# Designing a minibinder against a Gordonia dehydratase

A leucine juts from a helix of the putative pterin-4-alpha-carbinolamine dehydratase from Gordonia, a greasy side chain next to a charged aspartate. That helix, a neighboring strand and its flanking loops form the site for a 72-residue minibinder.

Target sequence: MGDQHYTTLTEAQAAAQAPEGWFVGDGELSAGYRTGSMIKGLDFVNRVVIAAEAVNHHPDVELSYGVVGFTLSTHATGGLTTADVGLAQTIAEIAAARGLTPEPRNTA

Starting binder: SIIIATYKLVGTDDDDNTVTLIAILKYDKDDNFLSAEPYYFDKNGNEIEFADDKTLRIPSDGEYETTNSVDQ

Modelled complex:
Amino acid sequence: MGDQHYTTLTEAQAAAQAPEGWFVGDGELSAGYRTGSMIKGLDFVNRVVIAAEAVNHHPDVELSYGVVGFTLSTHATGGLTTADVGLAQTIAEIAAARGLTPEPRNTA
Amino acid sequence: SIIIATYKLVGTDDDDNTVTLIAILKYDKDDNFLSAEPYYFDKNGNEIEFADDKTLRIPSDGEYETTNSVDQ
């Protein structure tokens, strides 16, 4: 596996690239997905973990009954990078393939 | 044939107790999700129940282990 090359993003740049339903704040990119059951949540997390391992970049995961939350940041920079947005976009694609929509949490 | 995926995630519950999740998932040959069985363990390796109203937080720098195999 080759080295990953990431570009630092401002919060405005990250917000412009973030998938629908993802929130940018305090150097983090986050979203929640209503899965409807623990079992669907486990399937979703499995796919996300596989994707995160493939790019060697991992979210904080909150696994609850019927809801899965993700928080992304690049610890080495103390903020957001293209790695965070890229994984968020991948998570959103995995969710869409499963008919999952982001949980409405914040309004701008 | 059935594809079996297993993953192990280590995190904490709402009271900051260490909890290990081992999930065993099954998919068909077309990669459709069939089932999942979660198993939870305390820091000493004892199997515990994890209540439906609790949250398991897995940090980004935590330990992840995954495997896939074909059962038939």
């Amino acid at each position: 596996m080759g080295d990953q090359h990431y570009t630092t993003l401002t919060e405005a740049q990250a917000a412009a690239q973030a998938p629908e339903g993802w929130f940018v704040g305090d150097g983090e990119l986050s979203a929640g997905y209503r899965t409807g059951s623990m079992i669907k949540g486990l399937d979703f997390v499995n796919r996300v973990v596989i994707a995160a391992e493939a790019v060697n970049h991992h979210p904080d995961v909150e696994l609850s009954y019927g809801v899965v939350g993700f928080t992304l940041s690049t610890h080495a920079t103390g903020g957001l990078t293209t790695a965070d947005v890229g994984l968020a976009q991948t998570i959103a694609e995995i969710a869409a393939a499963r008919g999952l929509t982001p949980e409405p949490r914040n309004t701008a | 044939s059935i594809i079996i995926a297993t993953y192990k995630l280590v995190g904490t519950d709402d009271d900051d107790n260490t909890v290990t999740l081992i999930a065993i998932l099954k998919y068909d040959k077309d990669d459709n999700f069939l089932s999942a069985e979660p198993y939870y363990f305390d820091k000493n390796g004892n199997e515990i129940e994890f209540a439906d109203d609790k949250t398991l937080r897995i940090p980004s720098d935590g330990e992840y282990e995954t495997t896939n195999s074909v059962d038939q």

All structures and effects here are computed, not measured, and come from comparing how a model rates the predicted interfaces. Each design is built on the best one so far, called the template, and judged against it.

## S60D

Binder loop residue S60 rests against target H58, P59 and D60, hydrogen bonding to the last. What does aspartate do here?

Result: The substitution is predicted to be harmless, and the template stays. A new hydrogen bond to target H75 may offset repulsion from target D60.

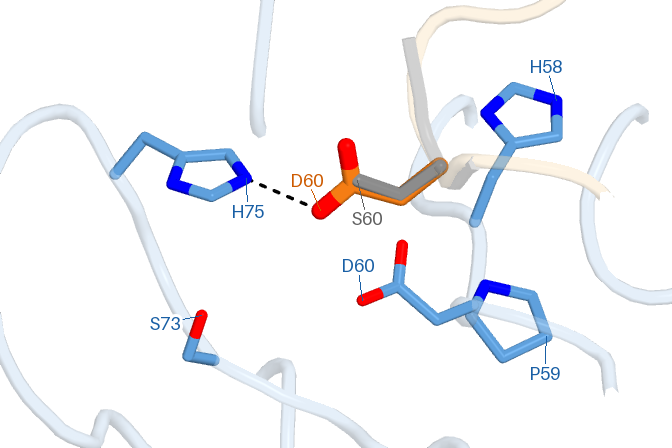
S60D, with the old side chain in gray, the new one in orange, and target H58, P59, D60 and H75 in blue. Here and below, any dashes link polar atoms that lie close in one sampled model; a bond that most other predictions lack is treated as absent in the text.

## R57V, I58Q and P59M

Binder R57 forms a salt bridge with target E62, binder I58 pairs with and packs against target V61, and binder P59 grazes target P59 and D60. What if all three change?

Result: The predicted effect is negative, so none is kept. Backbone pairing survives and binder M59 meets target D60, but the salt bridge and the packing on V61 disappear. Either loss could be responsible.

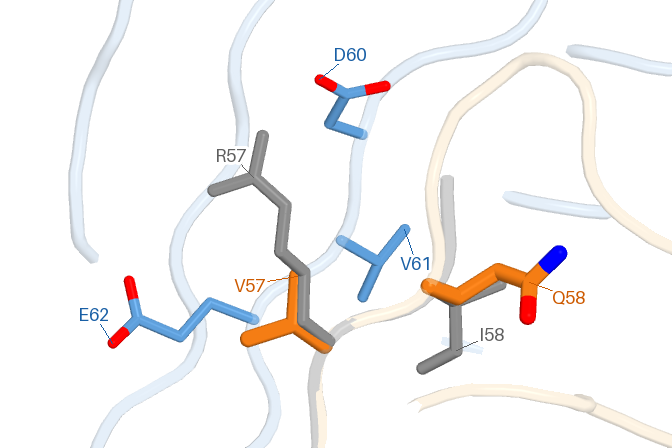
I58Q and R57V beside target D60, V61 and E62.

## L25I, F33S and L56V

Binder L25 and F33 together cover target I39, L42, D43 and N46, while binder L56 pairs with the backbone of target L63. How do isoleucine, serine and valine compare?

Result: By the model, this design is far less likely to bind, and it is set aside. Binder V56 keeps the pairing, but I25 shifts to target I39, S33 makes no lasting contact, and the binder's Y7 and Y27 lose hydrogen bonds. A disturbed fit along the helix is the likely cause.

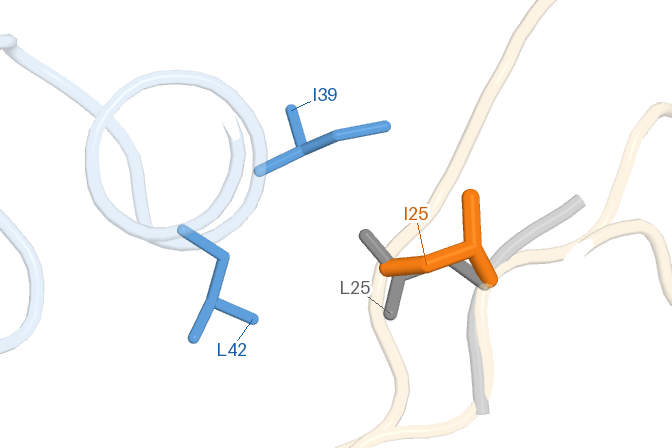
L25I near target I39 and L42, with the old binder laid onto the new pose.

## L9V

On the binder's first strand, L9 only brushes target V45 and V49. Does a shorter side chain matter?

Result: Predicted binding hardly moves, and leucine stays. Valine falls out of contact and binder Y64 loses its hydrogen bond to target P59, suggesting that neither interaction is essential.

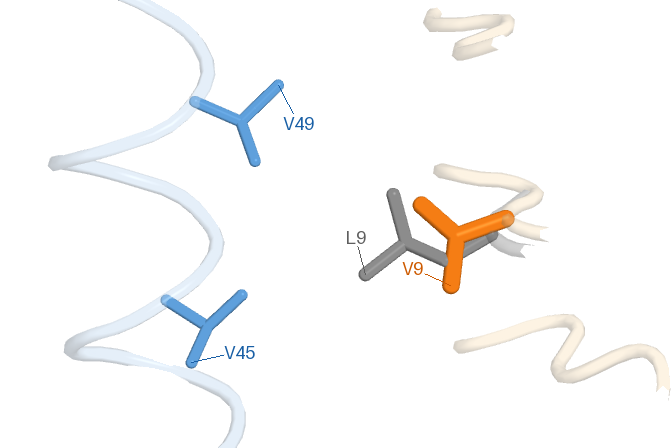
L9V with target V45 and V49.

## L21Y

L21, on the binder's second strand, lightly touches target L42 and L63. How does tyrosine fare?

Result: It is predicted to diminish binding sharply and is dropped. The ring reaches target L42 and binder Y7 gains target V49, but binder Y7 and Y64 lose their hydrogen bonds to the target backbone, and binder I58 stops packing against target V61. The extra bulk probably unsettles its neighbors.

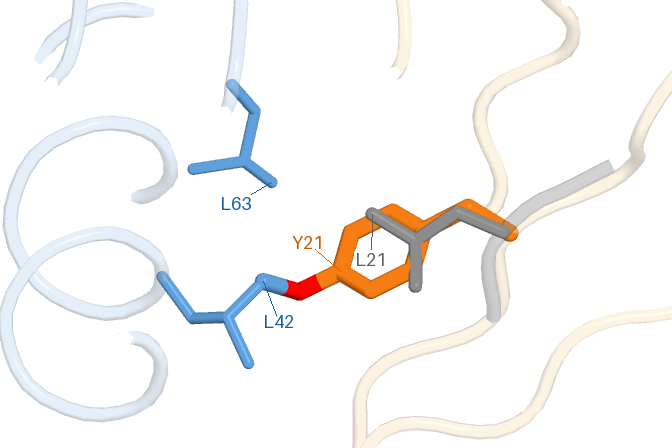
L21Y with target L42 and L63.

## Y27F, L56G and S60Q

Binder Y27 hydrogen bonds to target D43 and N46, binder L56 pairs with target L63, and binder S60 bonds to target D60. What follows from replacing them together?

Result: The combination is predicted to be very harmful, and the template stands. The model cannot place this binder reliably, so contacts offer no explanation. Removing the tyrosine hydroxyl or loosening a strand with glycine could plausibly contribute.

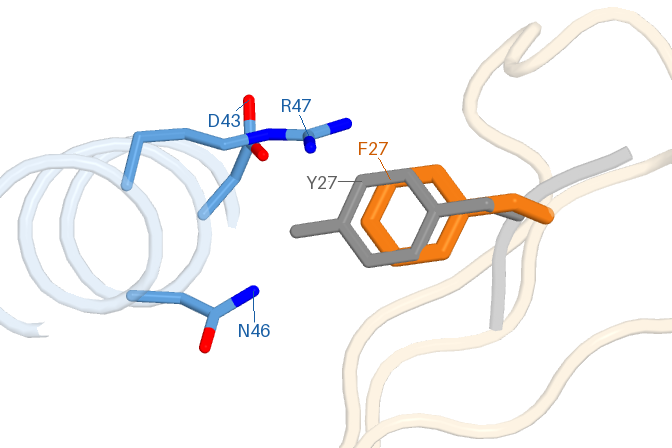
Y27F near target D43, N46 and R47, with the variant laid onto the template's pose.

## A5S, Y40W and N68R

On the binder's strands, A5 skims target N46, Y40 skims target M38, and N68 has no regular partner. What do serine, tryptophan and arginine do?

Result: Together they are predicted to boost binding, and this design becomes the template. Binder S5 hydrogen bonds to target N46, W40 lies against target M38, and L21 now meets target L42, while R68 remains unengaged. The added hydroxyl and broader ring look useful, though no substitution is tested alone.

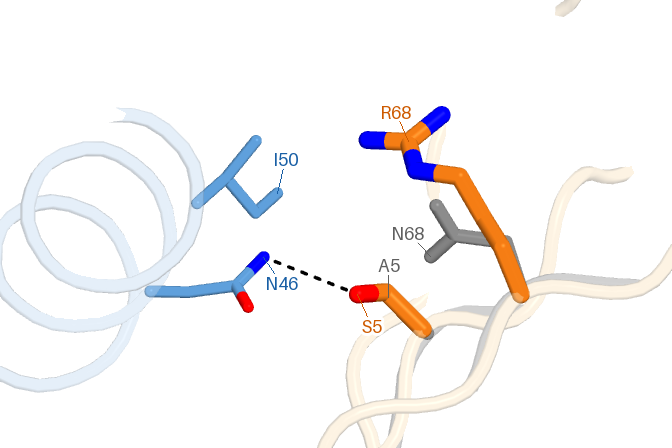
A5S and N68R with target N46 and I50.

## D52N

Binder loop residue D52 leans on target Y65. Does its charge matter?

Result: The predicted effect is neutral, so aspartate remains. Asparagine makes the same contact, which suggests that shape counts for more than charge here.

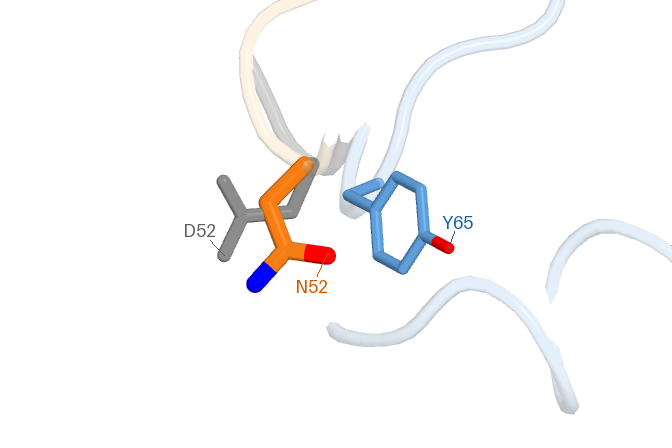
D52N beside target Y65.

## A51E

Next door, binder A51 just reaches target Y65. What happens with a longer, acidic side chain?

Result: The design is about as likely to bind, by the model, and is not adopted. Glutamate also only grazes Y65. Elsewhere, a hydrogen bond that binder S60 makes to target H75 in this template disappears without evident cost.

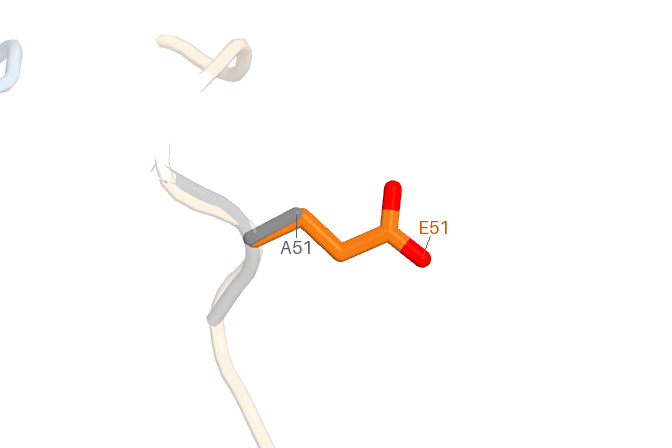
A51E, with no target residue close enough to be drawn.

## I58V

On the binder's fourth strand, I58 meets target V61 through both backbone and side chain. What does trimming one carbon do?

Result: The trim is predicted to be harmless, and the template keeps isoleucine. Valine loses the packing but retains the backbone pairing, perhaps the more important part. Binder R68 also picks up target I50, which may compensate.

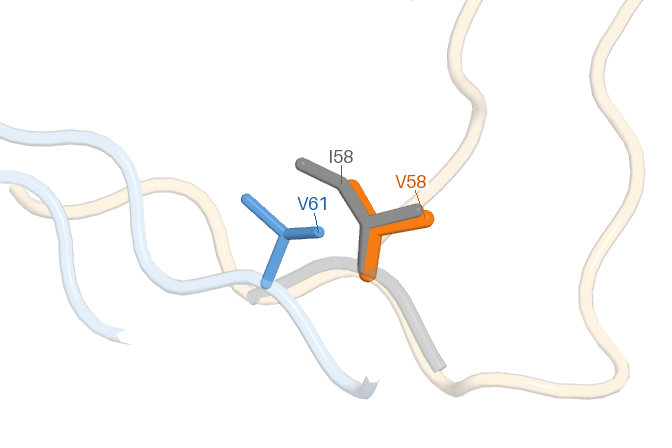
I58V opposite target V61.

## Y64H

Y64, on the binder's fifth strand, touches target V49 and H58 and hydrogen bonds to the backbone of target P59. How does a smaller ring compare?

Result: Predicted binding is essentially unchanged, as is the template. Histidine gives up those contacts and only brushes target E53, so the tyrosine seems to bring little net benefit.

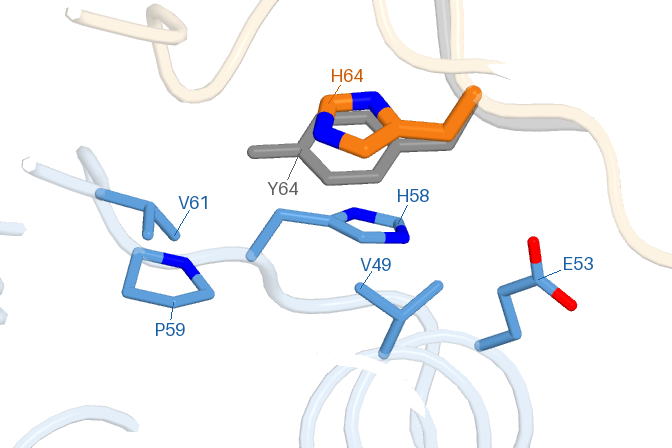
Y64H among target V49, E53, H58 and P59.

## Y64T

What if the same binder tyrosine, set against target V49, H58 and P59, becomes threonine?

Result: The predicted effect is again neutral, and tyrosine stays. Threonine hydrogen bonds to target E53 instead, possibly an even trade.

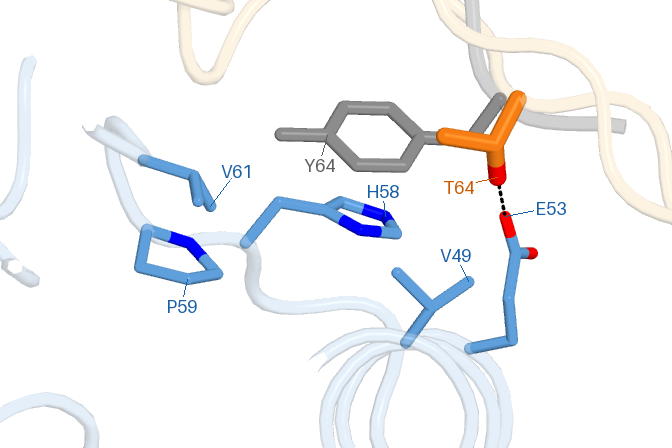
Y64T among target V49, E53, H58 and P59.

## Y27E, D31E and L56F

Binder Y27 bonds to target D43 and N46, binder D31 forms a salt bridge with target R47, and binder L56 pairs with target L63. How do two glutamates and a phenylalanine fare?

Result: The predicted effect is strongly negative, and all are discarded. Both glutamates bridge to target R47 and binder F56 adds packing on L63. However, binder E27 loses the tyrosine's hydrogen bonds and sits near the like charge of target D43, while binder S5, Y7 and L25 lose helix contacts. Repulsion is a reasonable suspect, though it is not isolated.

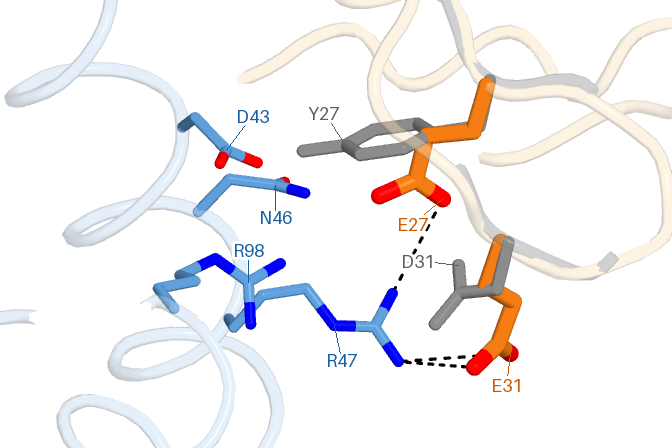
Y27E and D31E with target D43, N46, R47 and R98.

## Y7L

On the binder's first strand, Y7 hydrogen bonds to the backbone of target L42 and touches target V45 and N46. What does leucine do in its place?

Result: The substitution is predicted to be helpful and joins the template. Leucine gives up the hydrogen bond and sits against target N46 and V49. Binder T66 now bonds to target N46 and touches I50, and binder Y64 reaches target V61. The smaller side chain may let the sheet settle closer to the helix.

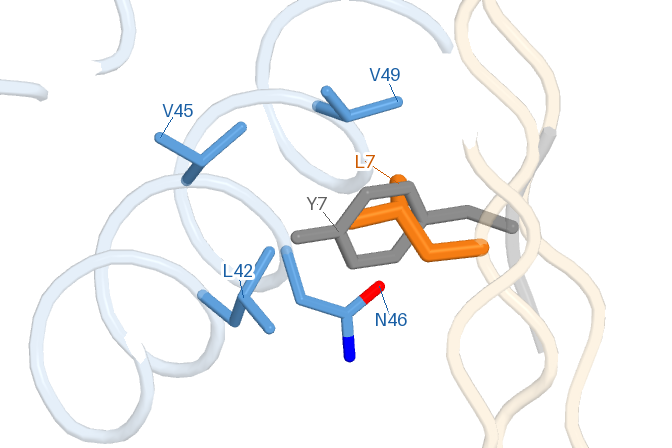
Y7L with target L42, V45, N46 and V49.

## K54T

Binder loop residue K54 makes glancing contact with target L63, S64 and Y65. Does threonine change anything?

Result: The model predicts no real difference, so lysine is retained. Threonine still skims target L63 and S64, consistent with a peripheral position.

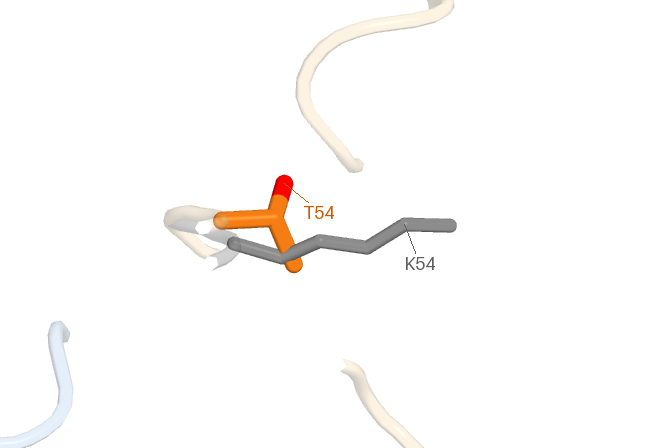
K54T, with no target residue near enough to show.

## N32Y

In another binder loop, N32 sits at the fringe of target R47. What does an aromatic ring do here?

Result: It is predicted to be harmless but is not carried forward. Tyrosine finds no lasting target contact, which probably explains the indifference.

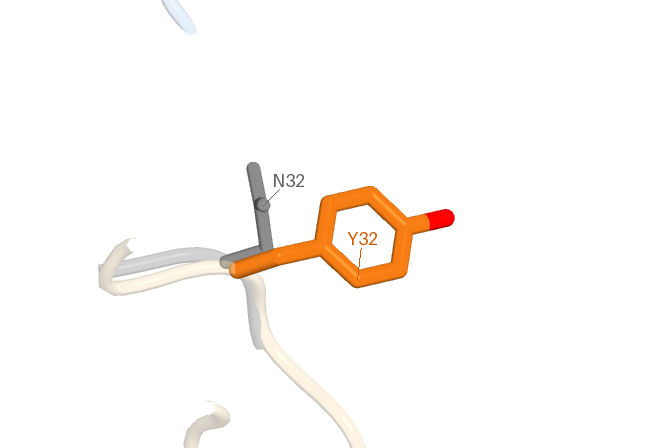
N32Y, with no target residue within drawing range.

## Y64Q

Binder Y64 now touches target V49, H58 and V61 and bonds to the backbone of target P59. How does glutamine compare?

Result: By the model, this design is more likely to bind, and it becomes the template. Glutamine keeps all those contacts except V61. Its flexible amide may make the hydrogen bond with less crowding, but the contacts alone do not explain the gain.

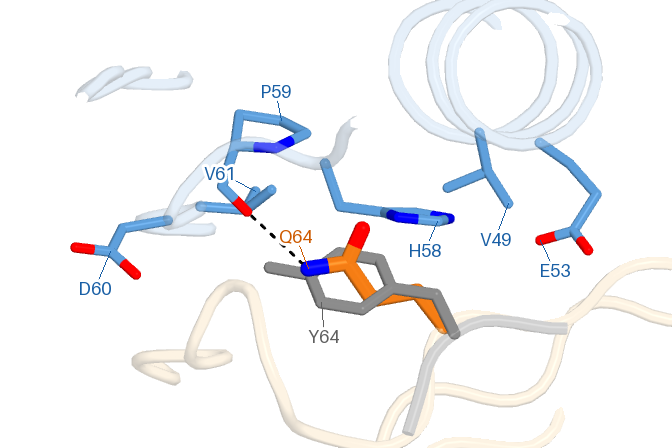
Y64Q among target V49, H58, P59 and V61.

## The final design

The overall best design carries A5S, Y7L, Y40W, Y64Q and N68R, and is predicted to be far more likely to bind than the start.

Final binder: SIIISTLKLVGTDDDDNTVTLIAILKYDKDDNFLSAEPYWFDKNGNEIEFADDKTLRIPSDGEQETTRSVDQ

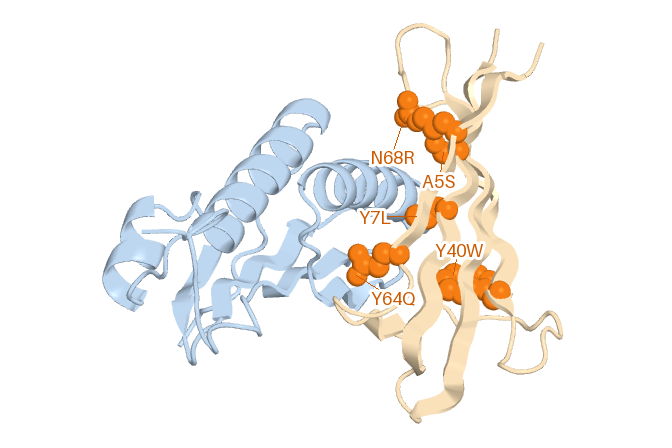
The whole final complex, with the target pale blue, the binder pale orange, and side chains that differ from the start as orange spheres.

## What this target wants

Along the target helix, the predictions favor hydrophobic cover for M38, I39, L42 and V49, supplied by binder L7, L25, F33, A36, P38 and W40. Size matters: leucine is preferred to tyrosine at binder positions 7 and 21. The helix's polar residues have matching partners in the best design, with hydroxyls from binder S5, Y27 and T66 around target N46, Y27 also bonding to target D43, and acidic binder D31 facing target R47.

Along the target strand, the favored designs pair the backbones of binder L56 and I58 with target L63 and V61, and offer basic R57 to target E62. At binder position 64, glutamine bonding to the target's P59 backbone is preferred, although histidine and threonine are tolerated in an earlier template. Binder positions 9, 32, 51, 52, 54 and 60 accept the single substitutions tried.

The predictions argue most directly against a bulky ring at binder position 21. With less certainty, because these substitutions come in groups, they also discourage putting an acid beside target D43, removing the hydroxyl of binder Y27 or the ring of F33, placing glycine in the pairing strand, and giving up the salt bridge to target E62.